# An antibody against ubiquitin-conjugating enzyme E2 2

A tryptophan sits near the end of the last helix of ubiquitin-conjugating enzyme E2 2, our target. The site around it takes in that helix's charged side chains, neighbouring strands and a loop.

Target sequence: MLFCCRNAVIIGPADTPFEDGTFRLVMHFEEQYPNKPPGVKFISQMFHPNVYGTGELCLDILQNRWSPTYDVAAILTSIQSLLNDPNTSSPANVEASNLYKDNRREYTKRVRETVEKSWDD

The binder is an antibody Fv, which starts as: VH: EVQLVQSGAEVKKPGSSVKVSCKASGYTSSRSKNHWVRQAPGQGLEWIGEIWIEYDIIKYNQKFKDRATLTVDKSTSTAYMELSSLRSEDTAVYYCARYYLSRRSRVRAVWGQGTLVTVSS VL: DIQMTQSPSSVSASVGDRVTITCKASQSIIYGFAWYQQKPGKSPKLLIYKFSSSHSGVPSRFSDSGSGTDFTLTISSLQPEDFATYFCQQYSGGNSTFGGGTKVEIK

In silico complex, binder last:
């Protein structure tokens, strides 16, 4: 069975609470890639409505909207877009989703803590 | 500790360019941003832009985007700021500053001594 | 761009006085705010970096407060070495702006 792991860094987008974060992730490519999406898991600590406490993320192009034509750059671009525009309809992290909806100041504070931690990873 | 030493004062004619150097010496950290700030005589501080050295990410104040160029020569630990199409209102002291991005070390900043650029006919 | 309005533009005070300097932002600042001291003929020096707690080597008489759009720097007991110009800076949203400065003069 063949698999490949690829490390990447997402730089937090400007004009978001994630700005200047250096968030590390691992992409895991199984034998059926590119017909199946890679597994994607954050190694850096994240606080985001669509990222589980395990670091796994909930993103439609890695699930029901996958296309074999998506390359690594497309996946990373979609992850950056997700940081800017969380999906609160089906959250992976309910606490983060509730703060995003109800208390943006505290959400921002919690996100900034992870940004600072990412600089030491 | 890091010290930042800038190139000497320059007198320039309108329409020309100037390139100010900023050499870092002493112990350095890879997680740092190099900022450029200017101060016209008797005036406040104006941010020109920054370069995040590790990732080669450059941001400009929109006011300077078309005239300013920020670069780094990693082999000499020297940052450069070039300003083209000089005008008399560009007469100022130009500062470089290095900001360290580290949770444990907190945000620390080291400033160069400044470089006076005089633009006159 | 977020405009930073700093007041007063100058203040005269005696050694031992409490001095308060304010900055008002045109938009709410959630992170990325700092205070600088600049003495005549010298480069600026970082005093306080609010959300990153960068206070190393800064005397305890310097403190800050505020959030949203209103920020203050307080010098609790002015010393002769504190006469200088003080600047606020915002660094949020990919562009940075400074306040116009406050000159603190010792009587």
């Amino acid at each position: 069975m063949l698999f490949c792991c690829r490390n990447a860094v997402i730089i937090g987008p400007a004009d978001t609470p994630f700005e200047d974060g250096t968030f590390r992730l691992v992409m895991h490519f199984e034998e059926q890639y590119p017909n199946k999406p890679p597994g994607v898991k954050f190694i850096s600590q994240m606080f985001h409505p669509n990222v589980y406490g395990t670091g796994e993320l909930c993103l439609d192009i890695l699930q029901n909207r996958w296309s074999p034509t998506y390359d690594v750059a497309a996946i990373l671009t979609s992850i950056q877009s997700l940081l800017n525009d969380p999906n609160t309809s089906s959250p992976a992290n309910v606490e983060a989703s509730n703060l995003y909806k109800d208390n943006r100041r505290e959400y921002t504070k919690r996100v900034r803590e992870t940004v600072e931690k990412s600089w030491d990873d | 500790e890091v010290q930042l030493v800038q190139s000497g004062a320059e007198v320039k004619k309108p329409g020309s360019s100037v390139k100010v150097s900023c050499k870092a010496s002493g112990y350095t950290s890879s997680r740092s941003k190099n900022h450029w700030v200017r101060q016209a005589p008797g005036q406040g501080l104006e941010w020109i832009g920054e370069i995040w050295i590790e990732y080669d990410i450059i941001k400009y104040n929109q006011k300077f985007k078309d005239r300013a160029t920020l670069t780094v020569d990693k082999s000499t630990s020297t940052a450069y700021m070039e300003l083209s199409s000089l005008r008399s209102e560009d007469t100022a002291v130009y500062y470089c500053a290095r900001y360290y991005l580290s949770r444990r070390s907190r945000v620390r900043a080291v400033w160069g001594q400044g470089t006076l650029v005089t633009v006159s006919s | 761009d977020i405009q930073m309005t700093q007041s007063p533009s100058s203040v005269s005070a005696s050694v031992g006085d409490r001095v308060t300097i304010t900055c008002k932002a045109s938009q709410s600042i959630i992170y990325g705010f700092a205070w600088y001291q600049q003495k005549p003929g010298k480069s600026p020096k970082l005093l306080i970096y609010k959300f990153s707690s960068s206070h190393s080597g800064v005397p305890s008489r310097f403190s800050d407060s505020g959030s949203g759009t209103d920020f203050t720097l307080t010098i609790s007991s002015l010393q002769p070495e504190d006469f200088a110009t003080y600047f606020c800076q915002q660094y949020s949203g990919g562009n940075s702006t400074f306040g116009g400065g406050t000159k603190v003069e010792i009587k």

Numbering runs sequentially along each chain and follows no antibody convention. Every structure and every change in binding here comes from computation, with none measured at the bench.

In the starting model, the heavy chain covers target I11, D20, T22, W119 and D120, while the light chain meets the helix at target T108, R112 and E116. Each mutant is built from, and compared with, the best design so far, the incumbent.

## The first loop of each chain

Is a mutant carrying light-chain Y31Q and F51H predicted to bind more strongly than the starting design?

Result: No, far more weakly. Light-chain Y31, in CDR-L1, rests against target T108 and R112, while F51 in CDR-L2 only grazes target E116. The mutant cannot be placed reliably, so we have no new contacts to read. Losing the tyrosine's broad face is a plausible cause, but either substitution could be responsible.

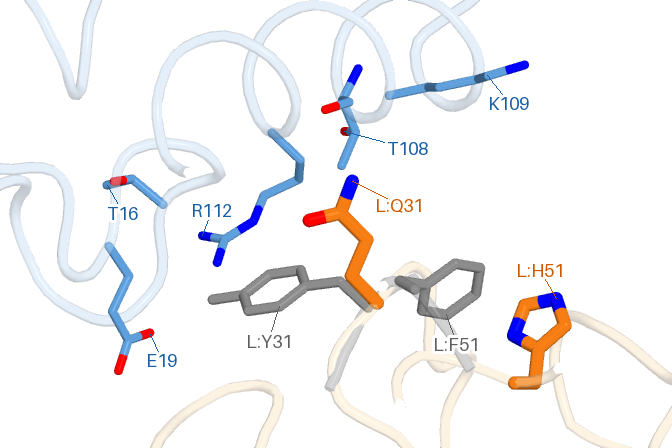
Light-chain Y31Q and F51H laid onto the earlier pose, with old side chains gray, new ones orange, and target T16, E19, T108, K109 and R112 blue. Throughout, dashed lines are the polar contacts of just the one model drawn; the text counts only contacts that most of the models share.

Is predicted binding impaired by heavy-chain R31K?

Result: Not at all; it's enhanced. In CDR-H1, the arginine hydrogen-bonds to target T22 and the backbone of target W119, and leans on that tryptophan. Lysine keeps the backbone bond and now simply lies against T22, while light-chain Y31 gains contact with target E19. Perhaps the slimmer cation lets the Fv settle better. We carry R31K forward.

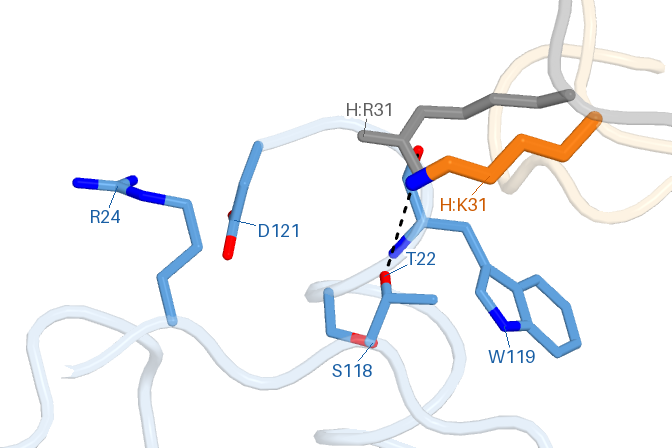
Heavy-chain R31K beside target T22, R24, S118, W119 and D121.

Relative to the incumbent, would light-chain Y31D with F51N be expected to raise or lower binding?

Result: Lower it, most likely, and by a lot. Light-chain Y31 lies against target E19 and R112, and F51 brushes target T108 and R112. With both rings replaced by short polar groups, no trustworthy pose emerges. Aspartate might suit R112, but it offers little surface and could repel E19.

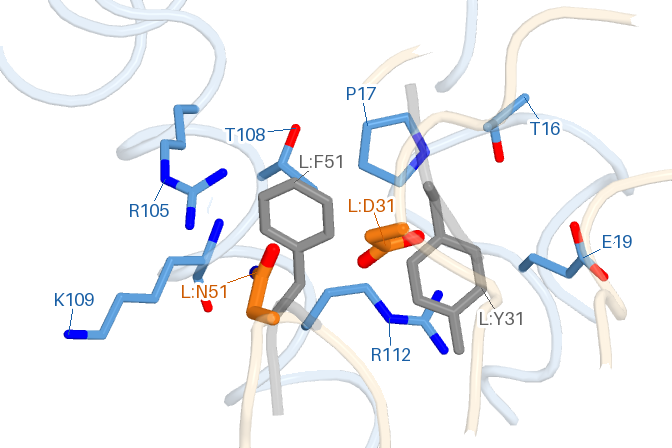
Light-chain Y31D and F51N with target residues including E19, T108 and R112.

## Around the light-chain third loop

Is the light-chain Y91L mutant modelled as a stronger binder than the incumbent?

Result: No, weaker. This CDR-L3 tyrosine only skims target E19, and leucine makes no lasting contact. Elsewhere, light-chain Y31 gains target P17, and heavy-chain R103 is no longer close to the like charge of target K117. However, heavy-chain S102 and the R103 backbone both lose hydrogen bonds to target D120. The tyrosine may therefore help position CDR-H3.

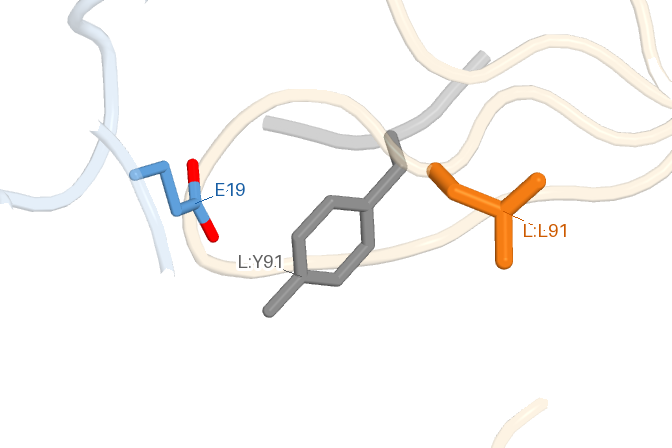
Light-chain Y91L near target E19.

Is predicted binding impaired by light-chain Y31Q together with G94N?

Result: Yes, severely. The glutamine hydrogen-bonds to target E19 and still touches target R112. In CDR-L3, position 94 trades a faint contact with target D15 for one with A14, and heavy-chain K31 gains packing against target W119. These contacts look reasonable and do not explain the drop.

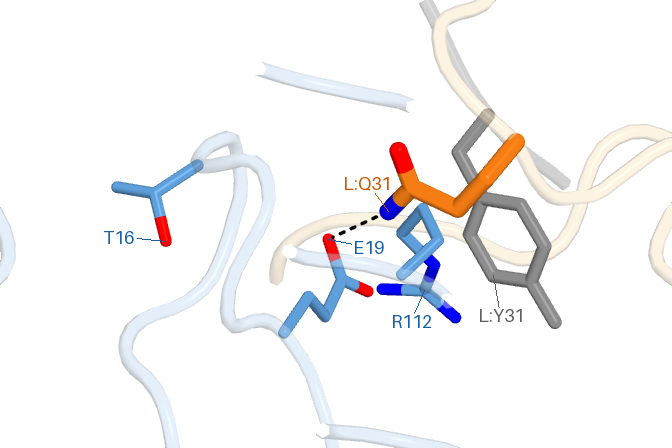
Light-chain Y31Q near target T16, E19 and R112, with the old binder laid onto the new pose.

## The target's tryptophan, strands and loop

Would heavy-chain L101A with light-chain I30H be expected to raise or lower binding?

Result: Lower it sharply, most likely. Heavy-chain L101, in CDR-H3, sits against target W119, and light-chain I30 against target P17. The mutant has no dependable pose. Alanine shortens one hydrophobic side chain and histidine makes the other more polar, so both contacts may suffer, though we cannot apportion the damage.

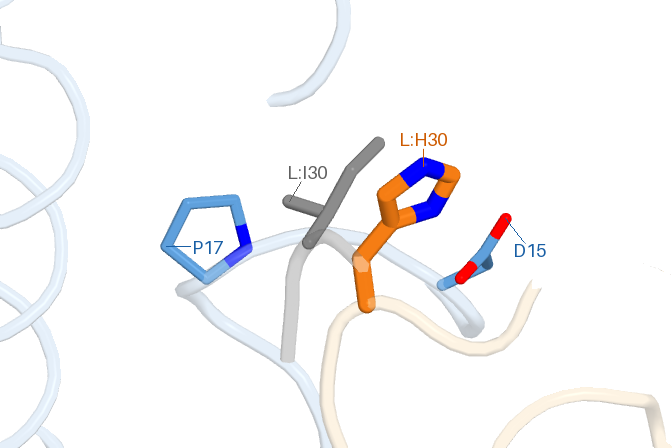
Light-chain I30H beside target D15 and P17.

Does heavy-chain K59L with light-chain Y31Q give a stronger predicted binder than the incumbent?

Result: No, a far weaker one. Heavy-chain K59, in CDR-H2, forms a salt bridge with target E19, and light-chain Y31 touches both that glutamate and target R112. Where the mutant sits is uncertain. Leucine cannot pair with a charge, and disturbing both partners of E19 may compound the cost.

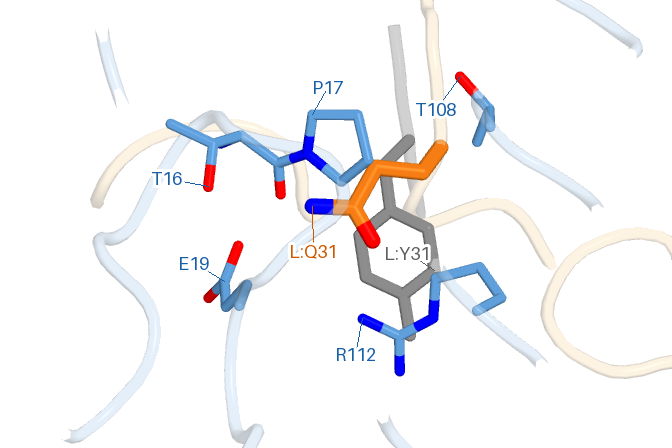
Light-chain Y31Q laid onto the earlier pose, among target T16, P17, E19, T108 and R112.

Is modelled binding impaired by heavy-chain W52F?

Result: Yes, greatly. This CDR-H2 tryptophan spans target I11, D20 and T22 on the strands, and with phenylalanine the Fv finds no convincing placement. Here a single substitution isolates the position. Being aromatic is apparently not enough; the larger indole is probably needed to cover this surface.

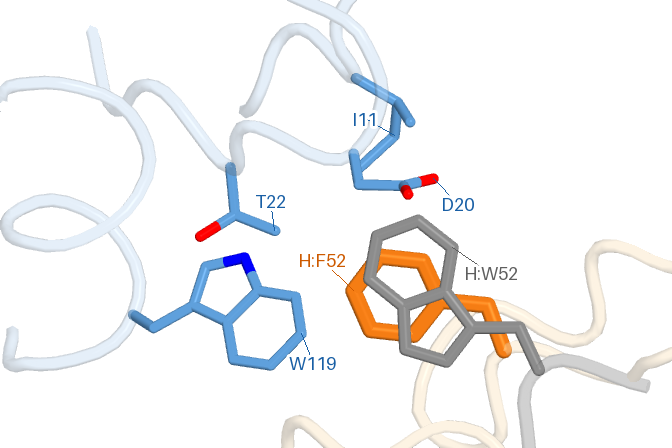
Heavy-chain W52F with target I11, D20, T22 and W119.

Should we expect heavy-chain K31Y to raise or lower binding?

Result: Lower it, most likely, and steeply. The lysine touches target T22 and donates a hydrogen bond to the backbone of target W119, whereas the tyrosine mutant yields no reliable pose. Since arginine also makes that bond, the position seems to suit a flexible, positive donor, preferably a slim one, over a rigid ring.

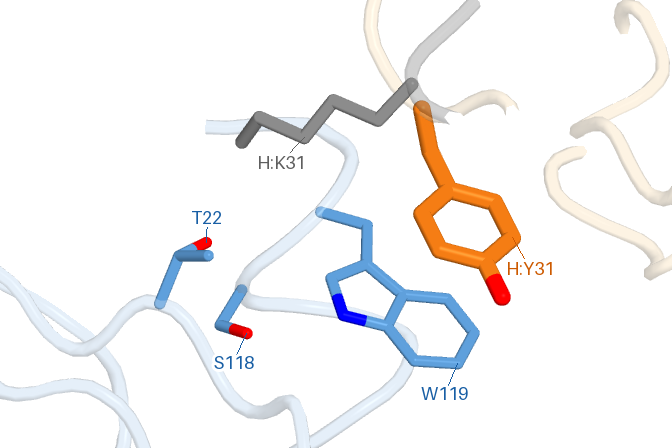
Heavy-chain K31Y beside target T22, S118 and W119.

## The loops along the target's helix

Is a mutant with heavy-chain S105I and light-chain I30D predicted to bind more strongly than the incumbent?

Result: Yes, more strongly. Light-chain position 30 gives up its contact with target P17 for a salt bridge with target R105. Heavy-chain position 105, in CDR-H3, has no stable contact before or after. Meanwhile heavy-chain Y55 reaches target V9, light-chain Y31 hydrogen-bonds to the backbone of target T16, and heavy-chain R103 escapes the like charge of target K117. The salt bridge is the tempting explanation, but no mutant isolates it. We keep both substitutions.

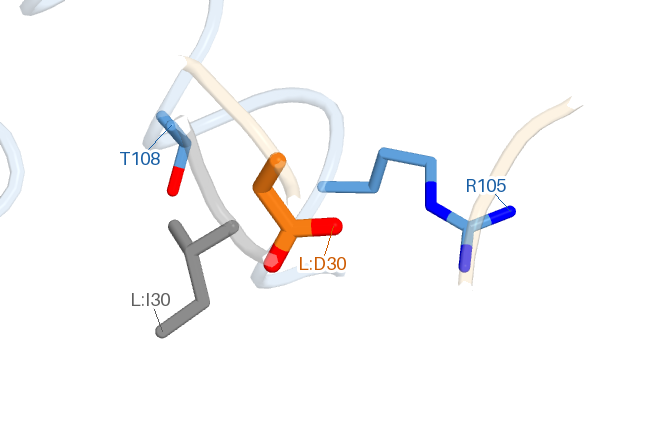
Light-chain I30D near target R105 and T108, with the old binder laid onto the new pose.

Is predicted binding impaired by heavy-chain R103W with light-chain Y31Q?

Result: Yes, badly. In CDR-H3, tryptophan preserves the arginine's contacts with target E116 and K117 and its backbone bond to target D120, and adds packing there. Light-chain Y31, however, touches target T16, E19, T108 and R112, hydrogen-bonding to E19 and the T16 backbone; glutamine retains only the backbone bond. Light-chain D30 also loses its salt bridge, and heavy-chain I57 leaves target I11. Suspicion falls on the missing tyrosine, though the pairing prevents proof.

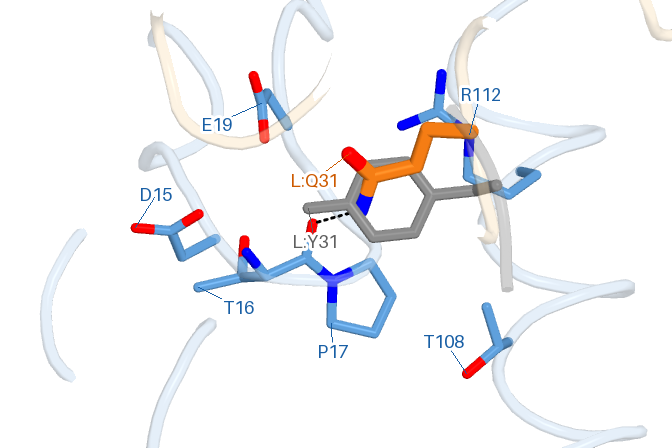
Light-chain Y31Q among target D15, T16, P17, E19, T108 and R112.

## The second and third loops of both chains

Relative to the incumbent, would heavy-chain D56N be expected to raise or lower binding?

Result: Neither; it would likely leave binding about unchanged. Neither aspartate nor asparagine holds a target contact at this CDR-H2 position, which suggests that the charge matters little here. The incumbent stays.

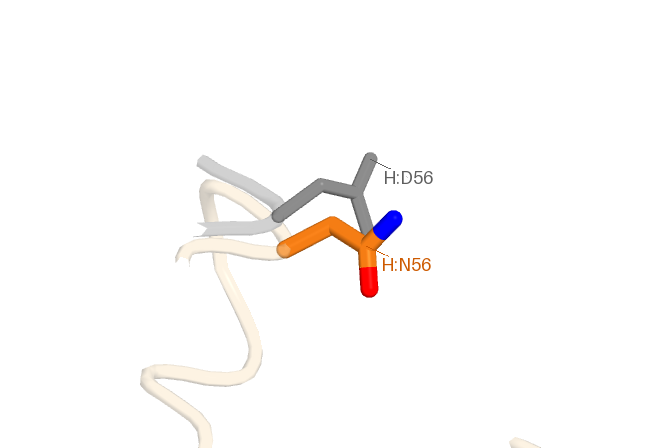
Heavy-chain D56N, with no target residue near enough to draw.

Is the light-chain S53Y mutant a stronger predicted binder than the incumbent?

Result: No, roughly equivalent. The CDR-L2 serine hydrogen-bonds to target E116, while tyrosine finds no steady partner. Light-chain K50 now forms a salt bridge with E116, and heavy-chain K59 gains one with target D20, possibly offsetting the loss. We retain the serine.

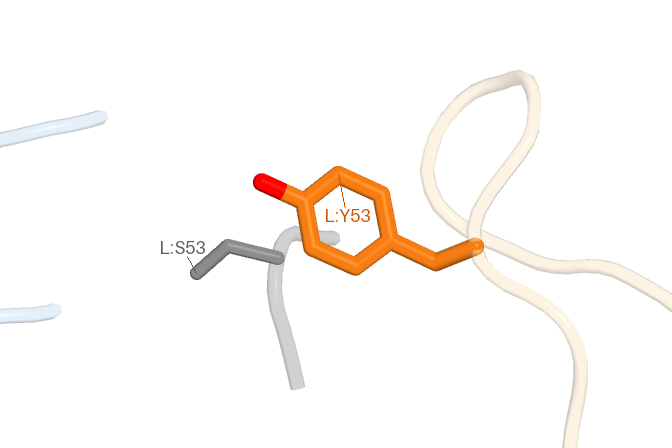
Light-chain S53Y, with the old binder laid onto the new pose and no target residue near enough to draw.

Is predicted binding impaired by heavy-chain R108L with light-chain N95S?

Result: Not at all; it's enhanced. Neither position, in CDR-H3 and CDR-L3 respectively, engages the target consistently before or after. Yet the backbone of light-chain G93 gains a hydrogen bond to the backbone of target A14, and that of light-chain G94 gains one to target E19. Heavy-chain Y55 and I57 lose their contacts with target V9 and I11, respectively. The benefit may come indirectly through loop shape, from either substitution or both. Both are kept.

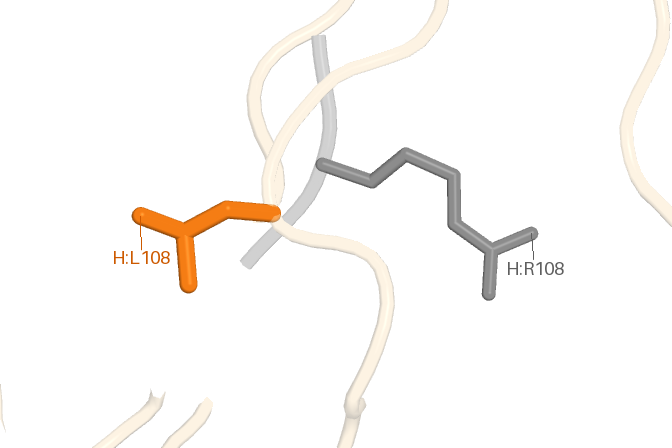
Heavy-chain R108L, with no target residue near enough to draw.

## The whole interface

The best design combines heavy-chain R31K, S105I and R108L with light-chain I30D and N95S. It is predicted to bind far better than the start, and its interface is modelled with confidence.

Final sequence: VH: EVQLVQSGAEVKKPGSSVKVSCKASGYTSSKSKNHWVRQAPGQGLEWIGEIWIEYDIIKYNQKFKDRATLTVDKSTSTAYMELSSLRSEDTAVYYCARYYLSRRIRVLAVWGQGTLVTVSS VL: DIQMTQSPSSVSASVGDRVTITCKASQSIDYGFAWYQQKPGKSPKLLIYKFSSSHSGVPSRFSDSGSGTDFTLTISSLQPEDFATYFCQQYSGGSSTFGGGTKVEIK

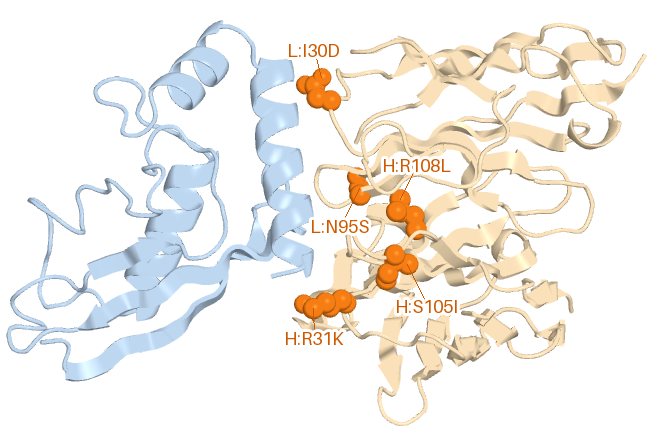
The final complex, with the target pale blue, the binder pale orange and side chains that differ from the start as orange spheres.

So what does this target want? On its strands, the predictions favor large aromatics: heavy-chain W52 and Y55 over target I11 and T22. Target D20 takes a salt bridge from heavy-chain K33 and a hydrogen bond from light-chain Y91. At the helix's end, hydrophobic heavy-chain L101 meets target W119, while heavy-chain S102 and the R103 backbone hydrogen-bond to target D120.

Further along the helix, the models favor small hydroxyls at light-chain 52 and 53 facing target E116, and an acid at light-chain 30 facing target R105. Light-chain Y31 bridges target R112 and the loop around E19, which the backbones of light-chain G93 and G94 also grip. Lysine is the best residue tried at heavy-chain 31, although it is not among the final model's contacts.

The predictions argue against shrinking heavy-chain W52, putting tyrosine at heavy-chain 31, or putting leucine at light-chain 91. They also disfavor heavy-chain L101A paired with light-chain I30H, and every mutant that gives up light-chain Y31, though that tyrosine is never changed alone.